The target was arsenate reductase, with this sequence: MKLKVLFVCTHNSARSQMAEAFLNALYGERFEAFSAGTHPGTLNPYVVRAMKEIGIDLSNNKTKSVTEFKGKRFDYVVTVCDQAKEECPYFPGALQYIHKGFEDPSTFTGSDEEIMERVRKLRDEIEQWVMETFRKI

The starting design was a 66-residue minibinder: QNEAEEERAYKKLIRKMRKLYKSSSKSVREDAKELRKRMRRAMSDGDVSRAILLLRFAIRLMRAYQ

Folding the sequences together gives this model.
Amino acid sequence: MKLKVLFVCTHNSARSQMAEAFLNALYGERFEAFSAGTHPGTLNPYVVRAMKEIGIDLSNNKTKSVTEFKGKRFDYVVTVCDQAKEECPYFPGALQYIHKGFEDPSTFTGSDEEIMERVRKLRDEIEQWVMETFRKI
Amino acid sequence: QNEAEEERAYKKLIRKMRKLYKSSSKSVREDAKELRKRMRRAMSDGDVSRAILLLRFAIRLMRAYQ
Repeated sequence: MKLKVLFVCTHNSARSQMAEAFLNALYGERFEAFSAGTHPGTLNPYVVRAMKEIGIDLSNNKTKSVTEFKGKRFDYVVTVCDQAKEECPYFPGALQYIHKGFEDPSTFTGSDEEIMERVRKLRDEIEQWVMETFRKI
Repeated sequence: QNEAEEERAYKKLIRKMRKLYKSSSKSVREDAKELRKRMRRAMSDGDVSRAILLLRFAIRLMRAYQ
């Protein structure tokens, strides 16, 4: 039986989408990952591009509200930005709440290529964190 | 043509993975075991793209903990 993990950020447009995809890809035999936002927005097109570069297609993913998960049980709830840590509703029955803040890619500015380079770095940071954090769980 | 390129990429990555696996500890080999199993299943199903994806993750995992 797989452990269920909910990744939460503000908009569910970037960071939580990437974390969900990485956990399912790396450890999908042990975990089933989901993601949501406290204030859902739209998929970040730079994130969709950056993930496609490494073979993960997010283009059909939907942004979802944490309220859609009301009444569902998760073994781990992971907040990936400080605003989500403050705003995430309580999910009774979670074994552990985990927080790891990542930079908000919607704040990245510059040329298309400058933004992409920063998004790739963020993508790689999230992958590394997911790999390390869930390796031994 | 894309199939031929994928097959070449797969062969290159499988050689790299086997080398890393050989030099990895028992703990690291165990961590990569399910990724390798899923990769082989993808190849058996003819899904070379998925196999390459899983193979790349196995390599990243083994490198991270060498």

All structures and outcomes described here were computed, and none was measured.

## Round 1: F57→L

Binder F57, in helix 3, lay against target F22, A25, L26, I56 and E127. Swapping it for leucine improved predicted binding, and the variant became the incumbent. L57 kept only the contacts with target A25 and L26. Contacts alone did not explain the gain, though a smaller hydrophobic side chain may have let the helix settle more comfortably.

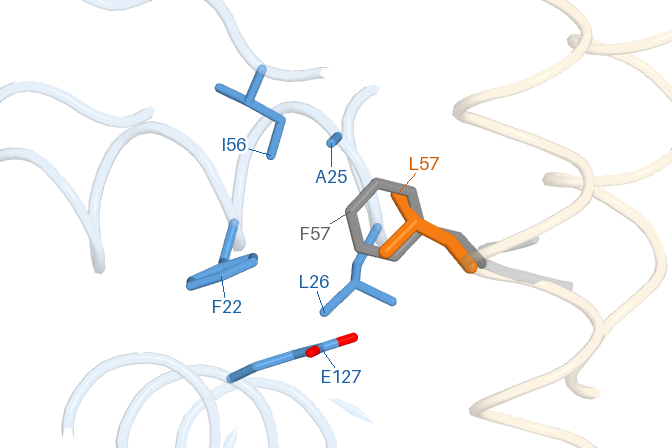
Binder F57→L near target F22, A25, L26, I56 and E127, with the old side chain gray, the new one orange and target residues blue. Only one of the repeated predictions is pictured each time, with dashes for its possible hydrogen bonds; the text goes by what most predictions agree on, which may be fewer bonds.

## Round 2: L53→A and R60→Q

In binder helix 3, L53 rested on target I56, while R60 lay along target E127 and formed salt bridges with it and D124. The double swap was strongly disfavored by the calculation and was dropped. No reliable bound arrangement emerged. Alanine offers less hydrophobic surface and glutamine has no charge, so either loss could have been responsible.

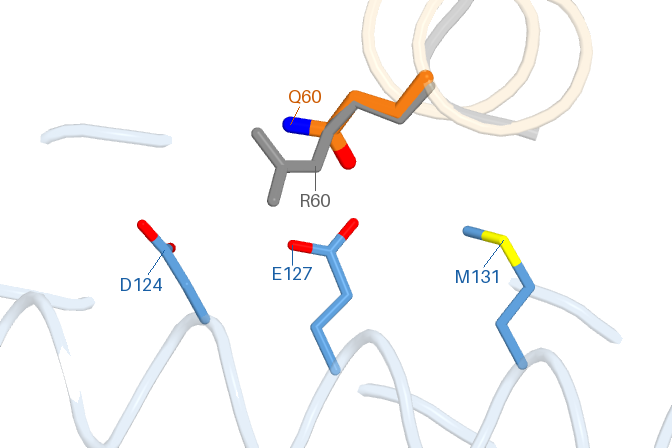
Binder R60→Q, overlaid on the incumbent's pose, near target D124, E127 and M131.

## Round 3: R38→Q

From helix 2, binder R38 donated a hydrogen bond to the backbone of target A25. With glutamine there, predicted binding was greatly reduced, and arginine stayed. The variant could not be placed on the target with confidence. Glutamine can also donate hydrogen bonds, which suggested that the site called for arginine's reach or positive charge as well.

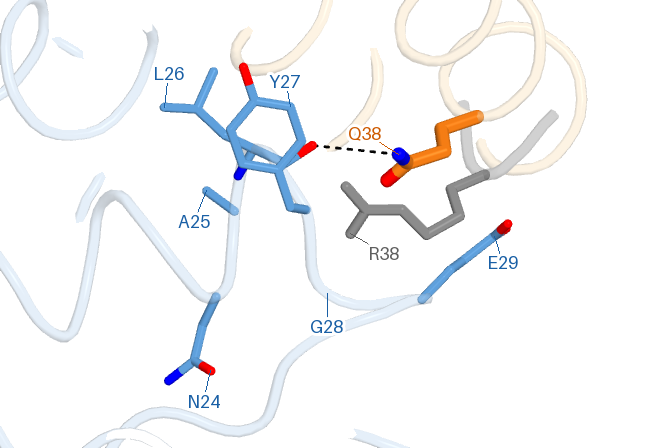
Binder R38→Q beside the target stretch from N24 to E29.

## Round 4: L35→V and R60→A

Binder L35, in helix 2, touched target L26, and binder R60 paired with target D124 and E127. Shortening both gave a design that ranked far lower and was set aside. Its binding geometry was uncertain. As in round 2, lost salt bridges were a plausible cause, but valine is less suited to helices than leucine, and the effects could not be separated.

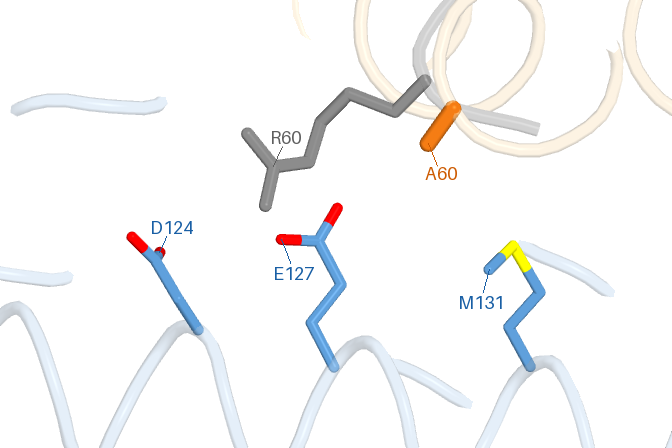
Binder R60→A with target D124, E127 and M131.

## Round 5: Y65→F

Near the end of helix 3, binder Y65 leaned on target M131 and R135. Removing its hydroxyl greatly improved predicted binding, and F65 joined L57 in the incumbent. The ring retained those neighbors and also met target E132. Methionine and the carbon stems of charged side chains can form a nonpolar patch, which probably suited a ring with no polar group to accommodate.

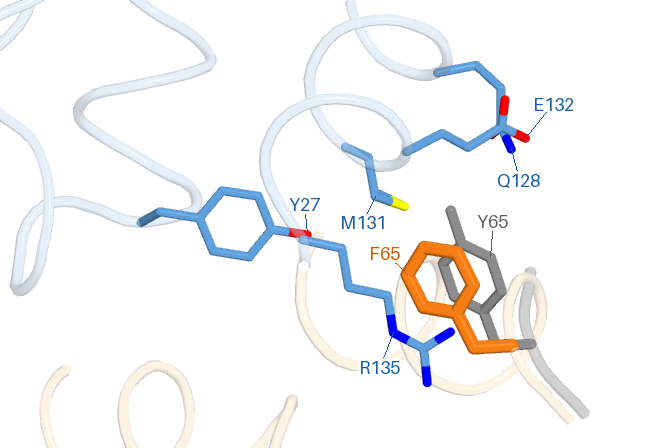
Binder Y65→F among target Y27, Q128, M131, E132 and R135.

## Round 6: F65→Q

The binder's new F65, in contact with target M131, E132 and R135, was swapped for glutamine. This was computed to be highly unfavorable, so phenylalanine remained. There was no dependable complex to inspect. The order of preference, phenylalanine over tyrosine and both nonpolar rings aside from that hydroxyl, pointed to hydrophobic packing, which a flexible polar amide would supply poorly.

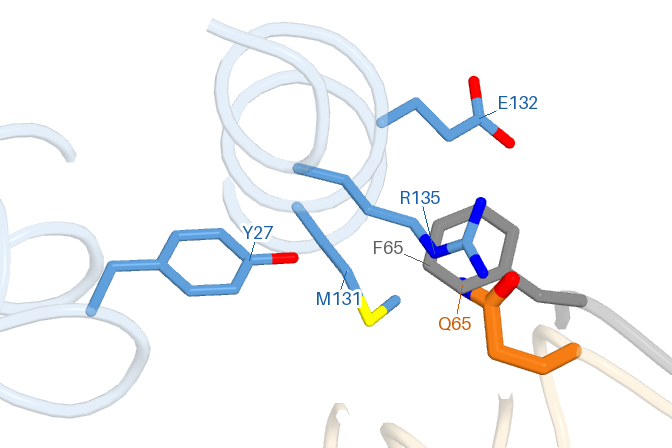
Binder F65→Q with target Y27, M131, E132 and R135.

## Round 7: R60→K and L61→Y

In the incumbent's helix 3, R60 formed a salt bridge with target E127, and L61 nestled against target Y27 and M131. The paired swaps ranked far lower and were not kept. The calculation settled on no convincing placement. Lysine preserves the charge but not arginine's hydrogen-bonding geometry, while tyrosine adds bulk and polarity; either or both may have spoiled the fit.

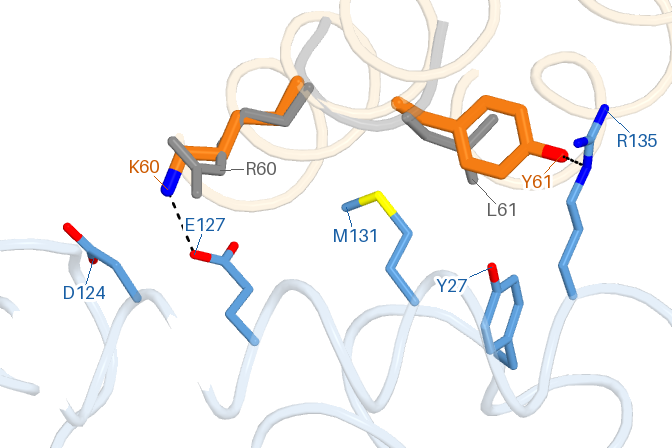
Binder R60→K and L61→Y near target Y27, D124, E127, M131 and R135.

## Round 8: L13→M

Binder L13 sat in helix 1 without any persistent target contact. Methionine reduced predicted binding, and the incumbent stood. M13 also made no lasting contact, but elsewhere binder S27 gained a hydrogen bond to target R135, and binder R56 came near the similarly charged target R123. Altered packing within the binder may have shifted the interface helices, at some cost in repulsion.

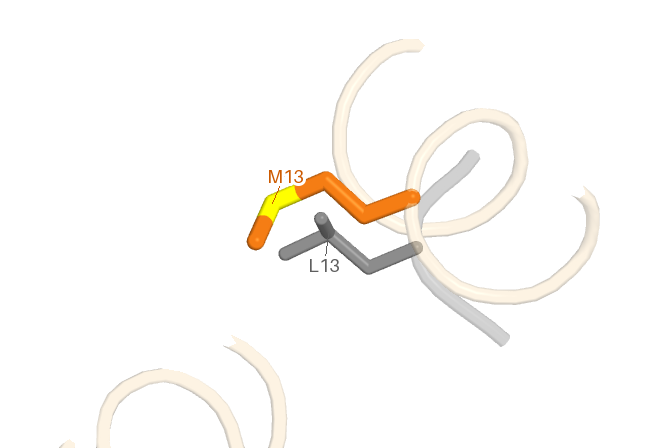
Binder L13→M, with no target residue near enough to draw.

## Round 9: L61→A

This swap trimmed binder L61, which touched target Y27 and M131, to a methyl group. The calculation strongly disfavored it, and leucine was retained. The variant lacked a well-defined position on the target. Alanine probably left a hydrophobic gap. A need for a medium-sized nonpolar residue would also fit round 7, although tyrosine was not tested alone.

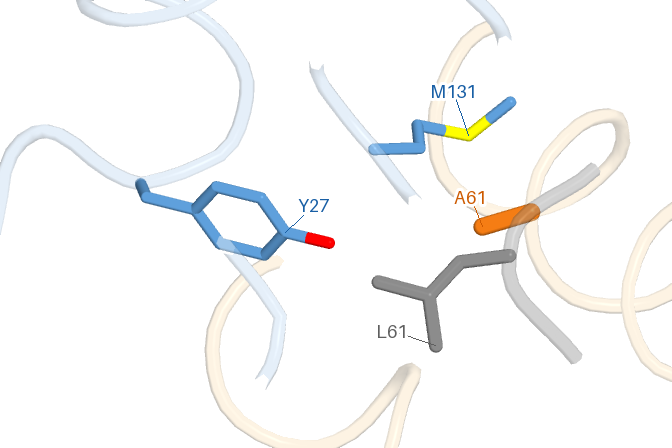
Binder L61→A opposite target Y27 and M131.

## Round 10: R38→L

In the incumbent, binder R38 hydrogen-bonded to the backbone of target N24, A25 and L26 and formed a salt bridge with target E29. Predicted binding was sharply reduced by leucine, and the swap was discarded. No trustworthy contacts could be assigned. The likely reason was that a hydrocarbon side chain can satisfy neither backbone carbonyls near a helix end nor the acidic loop residue beyond them.

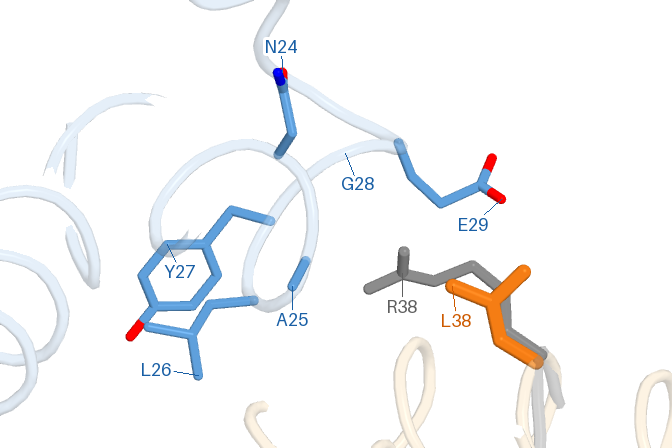
Binder R38→L alongside target N24, A25, L26, Y27, G28 and E29.

## Round 11: L53→D

Aspartate replaced binder L53, the helix 3 neighbor of I56 in a target loop. The design ranked far below the incumbent and was not carried forward. How it would sit on the target remained unresolved. Pressing a carboxylate against isoleucine would strip away its water without offering a polar partner, a probable source of the penalty.

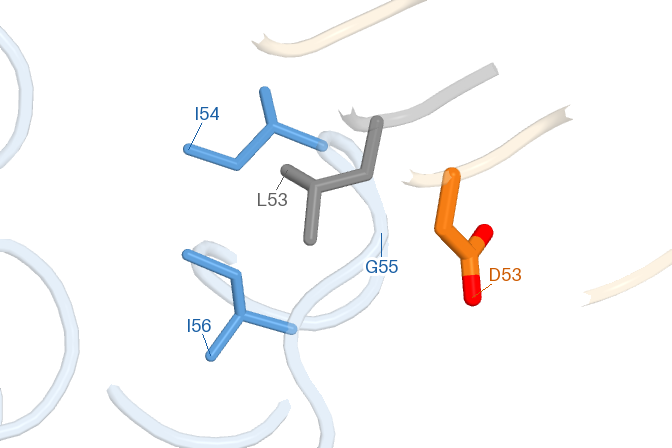
Binder L53→D next to target I54, G55 and I56.

## Round 12: R38→V

Binder R38, which engaged target E29 and the target backbone from N24 to L26, was swapped for valine. The change was computed to be very unfavorable, leaving the incumbent in place. No credible bound structure resulted. Glutamine, leucine and valine had now all fared badly here, consistent with a need for a long, positively charged hydrogen-bond donor.

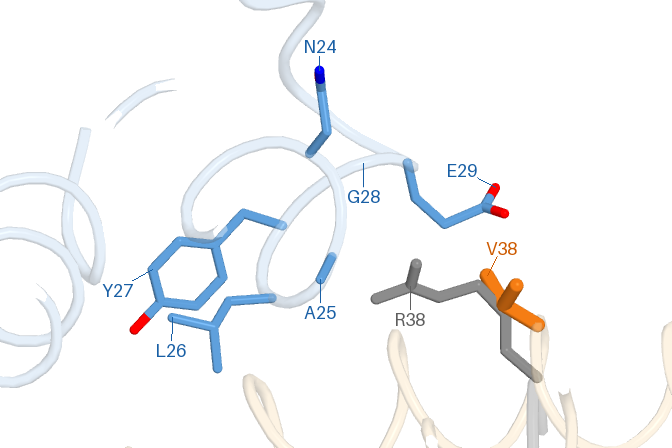
Binder R38→V facing target residues N24 through E29.

## Round 13: L35→P

Proline took the place of binder L35, which contacted target L26 from within helix 2. Predicted binding was greatly reduced, so L35 stayed. The modelled complex was too uncertain to interpret. Proline lacks the backbone amide hydrogen that a helix uses, so it may have distorted the segment carrying binder R38. The result therefore said little about the leucine contact itself.

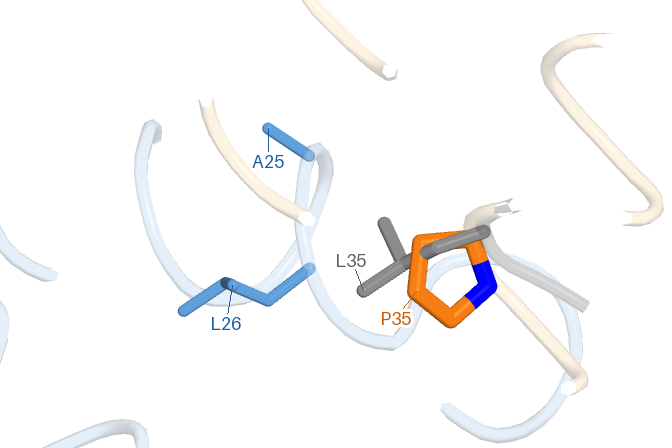
Binder L35→P near target A25 and L26.

## Round 14: L53→M

Binder L53, still resting on target I56, was swapped for methionine. The calculation favored this variant, which became the incumbent with M53, L57 and F65. M53 kept the contact with target I56 and extended to A25 and G55. Its longer, unbranched chain presumably followed the loop surface more closely while preserving the hydrophobic character that aspartate had removed.

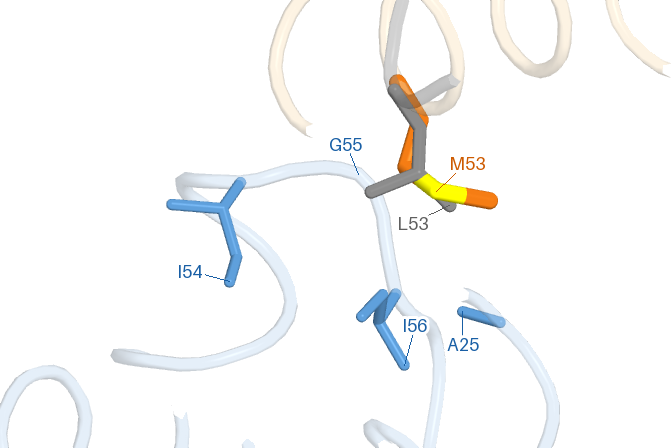
Binder L53→M with target A25, I54, G55 and I56.

## Round 15: D31→T and A64→H

Binder D31, in helix 2, lay against target R135 in a salt bridge, while binder A64, in helix 3, only grazed target Q128 and M131. Together the swaps ranked higher, and both entered the incumbent.

T31 stayed against target R135, with a hydrogen bond replacing the salt bridge. H64 packed against target Q128, M131 and E132 and hydrogen-bonded to E132. Meanwhile, binder L35 lost its contact with target L26. The broader coverage may have outweighed these losses, but neither swap was tried alone, so the gain belonged to the pair.

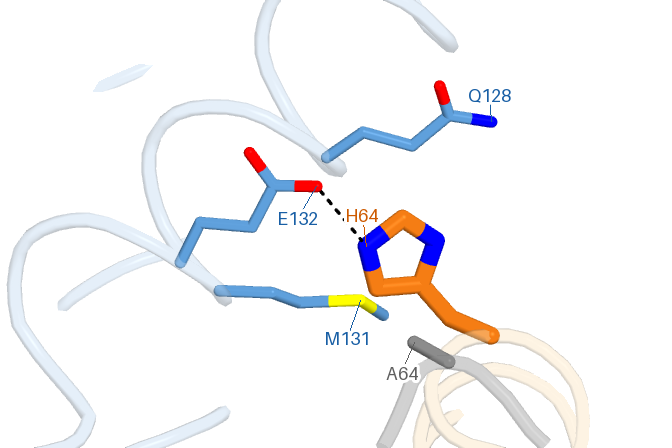
Binder A64→H beside target Q128, M131 and E132.

## Round 16: R36→V

Binder R36, in helix 2, had no consistent partner on the target. With valine, predicted binding was essentially unchanged, and the incumbent was kept. V36 found no regular partner either. The contrast with the same swap at binder position 38 probably reflected helical geometry, since residues two apart point in roughly opposite directions.

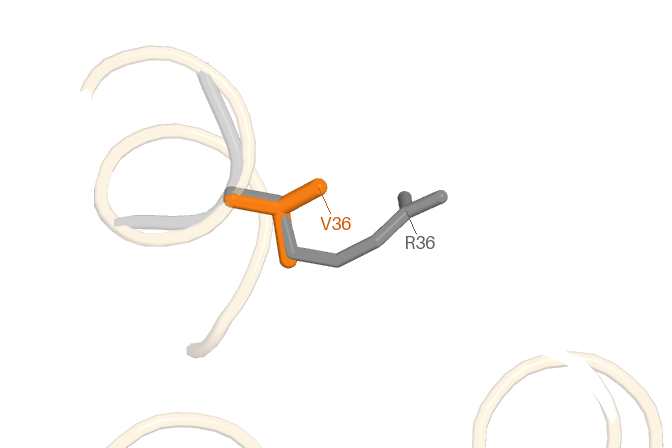
Binder R36→V, with no target residue within drawing range.

## The resulting design

The best design carried D31→T, L53→M, F57→L, A64→H and Y65→F. It ranked far higher than the start, and its interface was predicted with confidence.

Its sequence was: QNEAEEERAYKKLIRKMRKLYKSSSKSVRETAKELRKRMRRAMSDGDVSRAIMLLRLAIRLMRHFQ

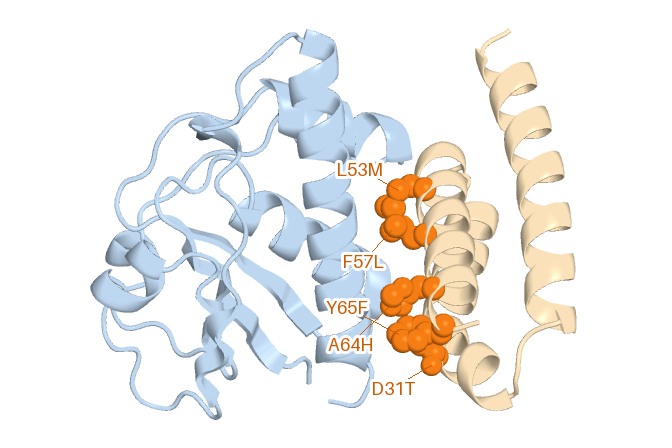
The whole final complex, with the target pale blue, the binder pale orange and side chains that differ from the start as orange spheres.

## What the predictions favored

Along binder helix 3, the predictions favored hydrophobic side chains matched to each site: methionine at 53 against target G55 and I56, leucine at 57 against A25 and L26, leucine at 61 against M131, and phenylalanine at 65 across M131, E132 and R135. More contact was not always better, as leucine outranked phenylalanine at 57.

Among polar binder residues, R38 had the clearest support, reaching the target backbone at A25 and L26 and the charge of E29. Binder R60, opposite target D124 and E127, also appeared worth keeping, though it was changed only in double swaps. Binder T31 and H64 were favored jointly, with hydrogen bonds to target R135 and E132, respectively.

The calculations argued against shorter, neutral residues at binder position 38, aspartate at 53, alanine at 61, polar groups at 65 and proline at 35. Even away from the interface, methionine at 13 was disfavored. Overall, the preferred binder offered well-fitted nonpolar side chains on intact helices, with arginines facing the target's acidic residues and exposed backbone.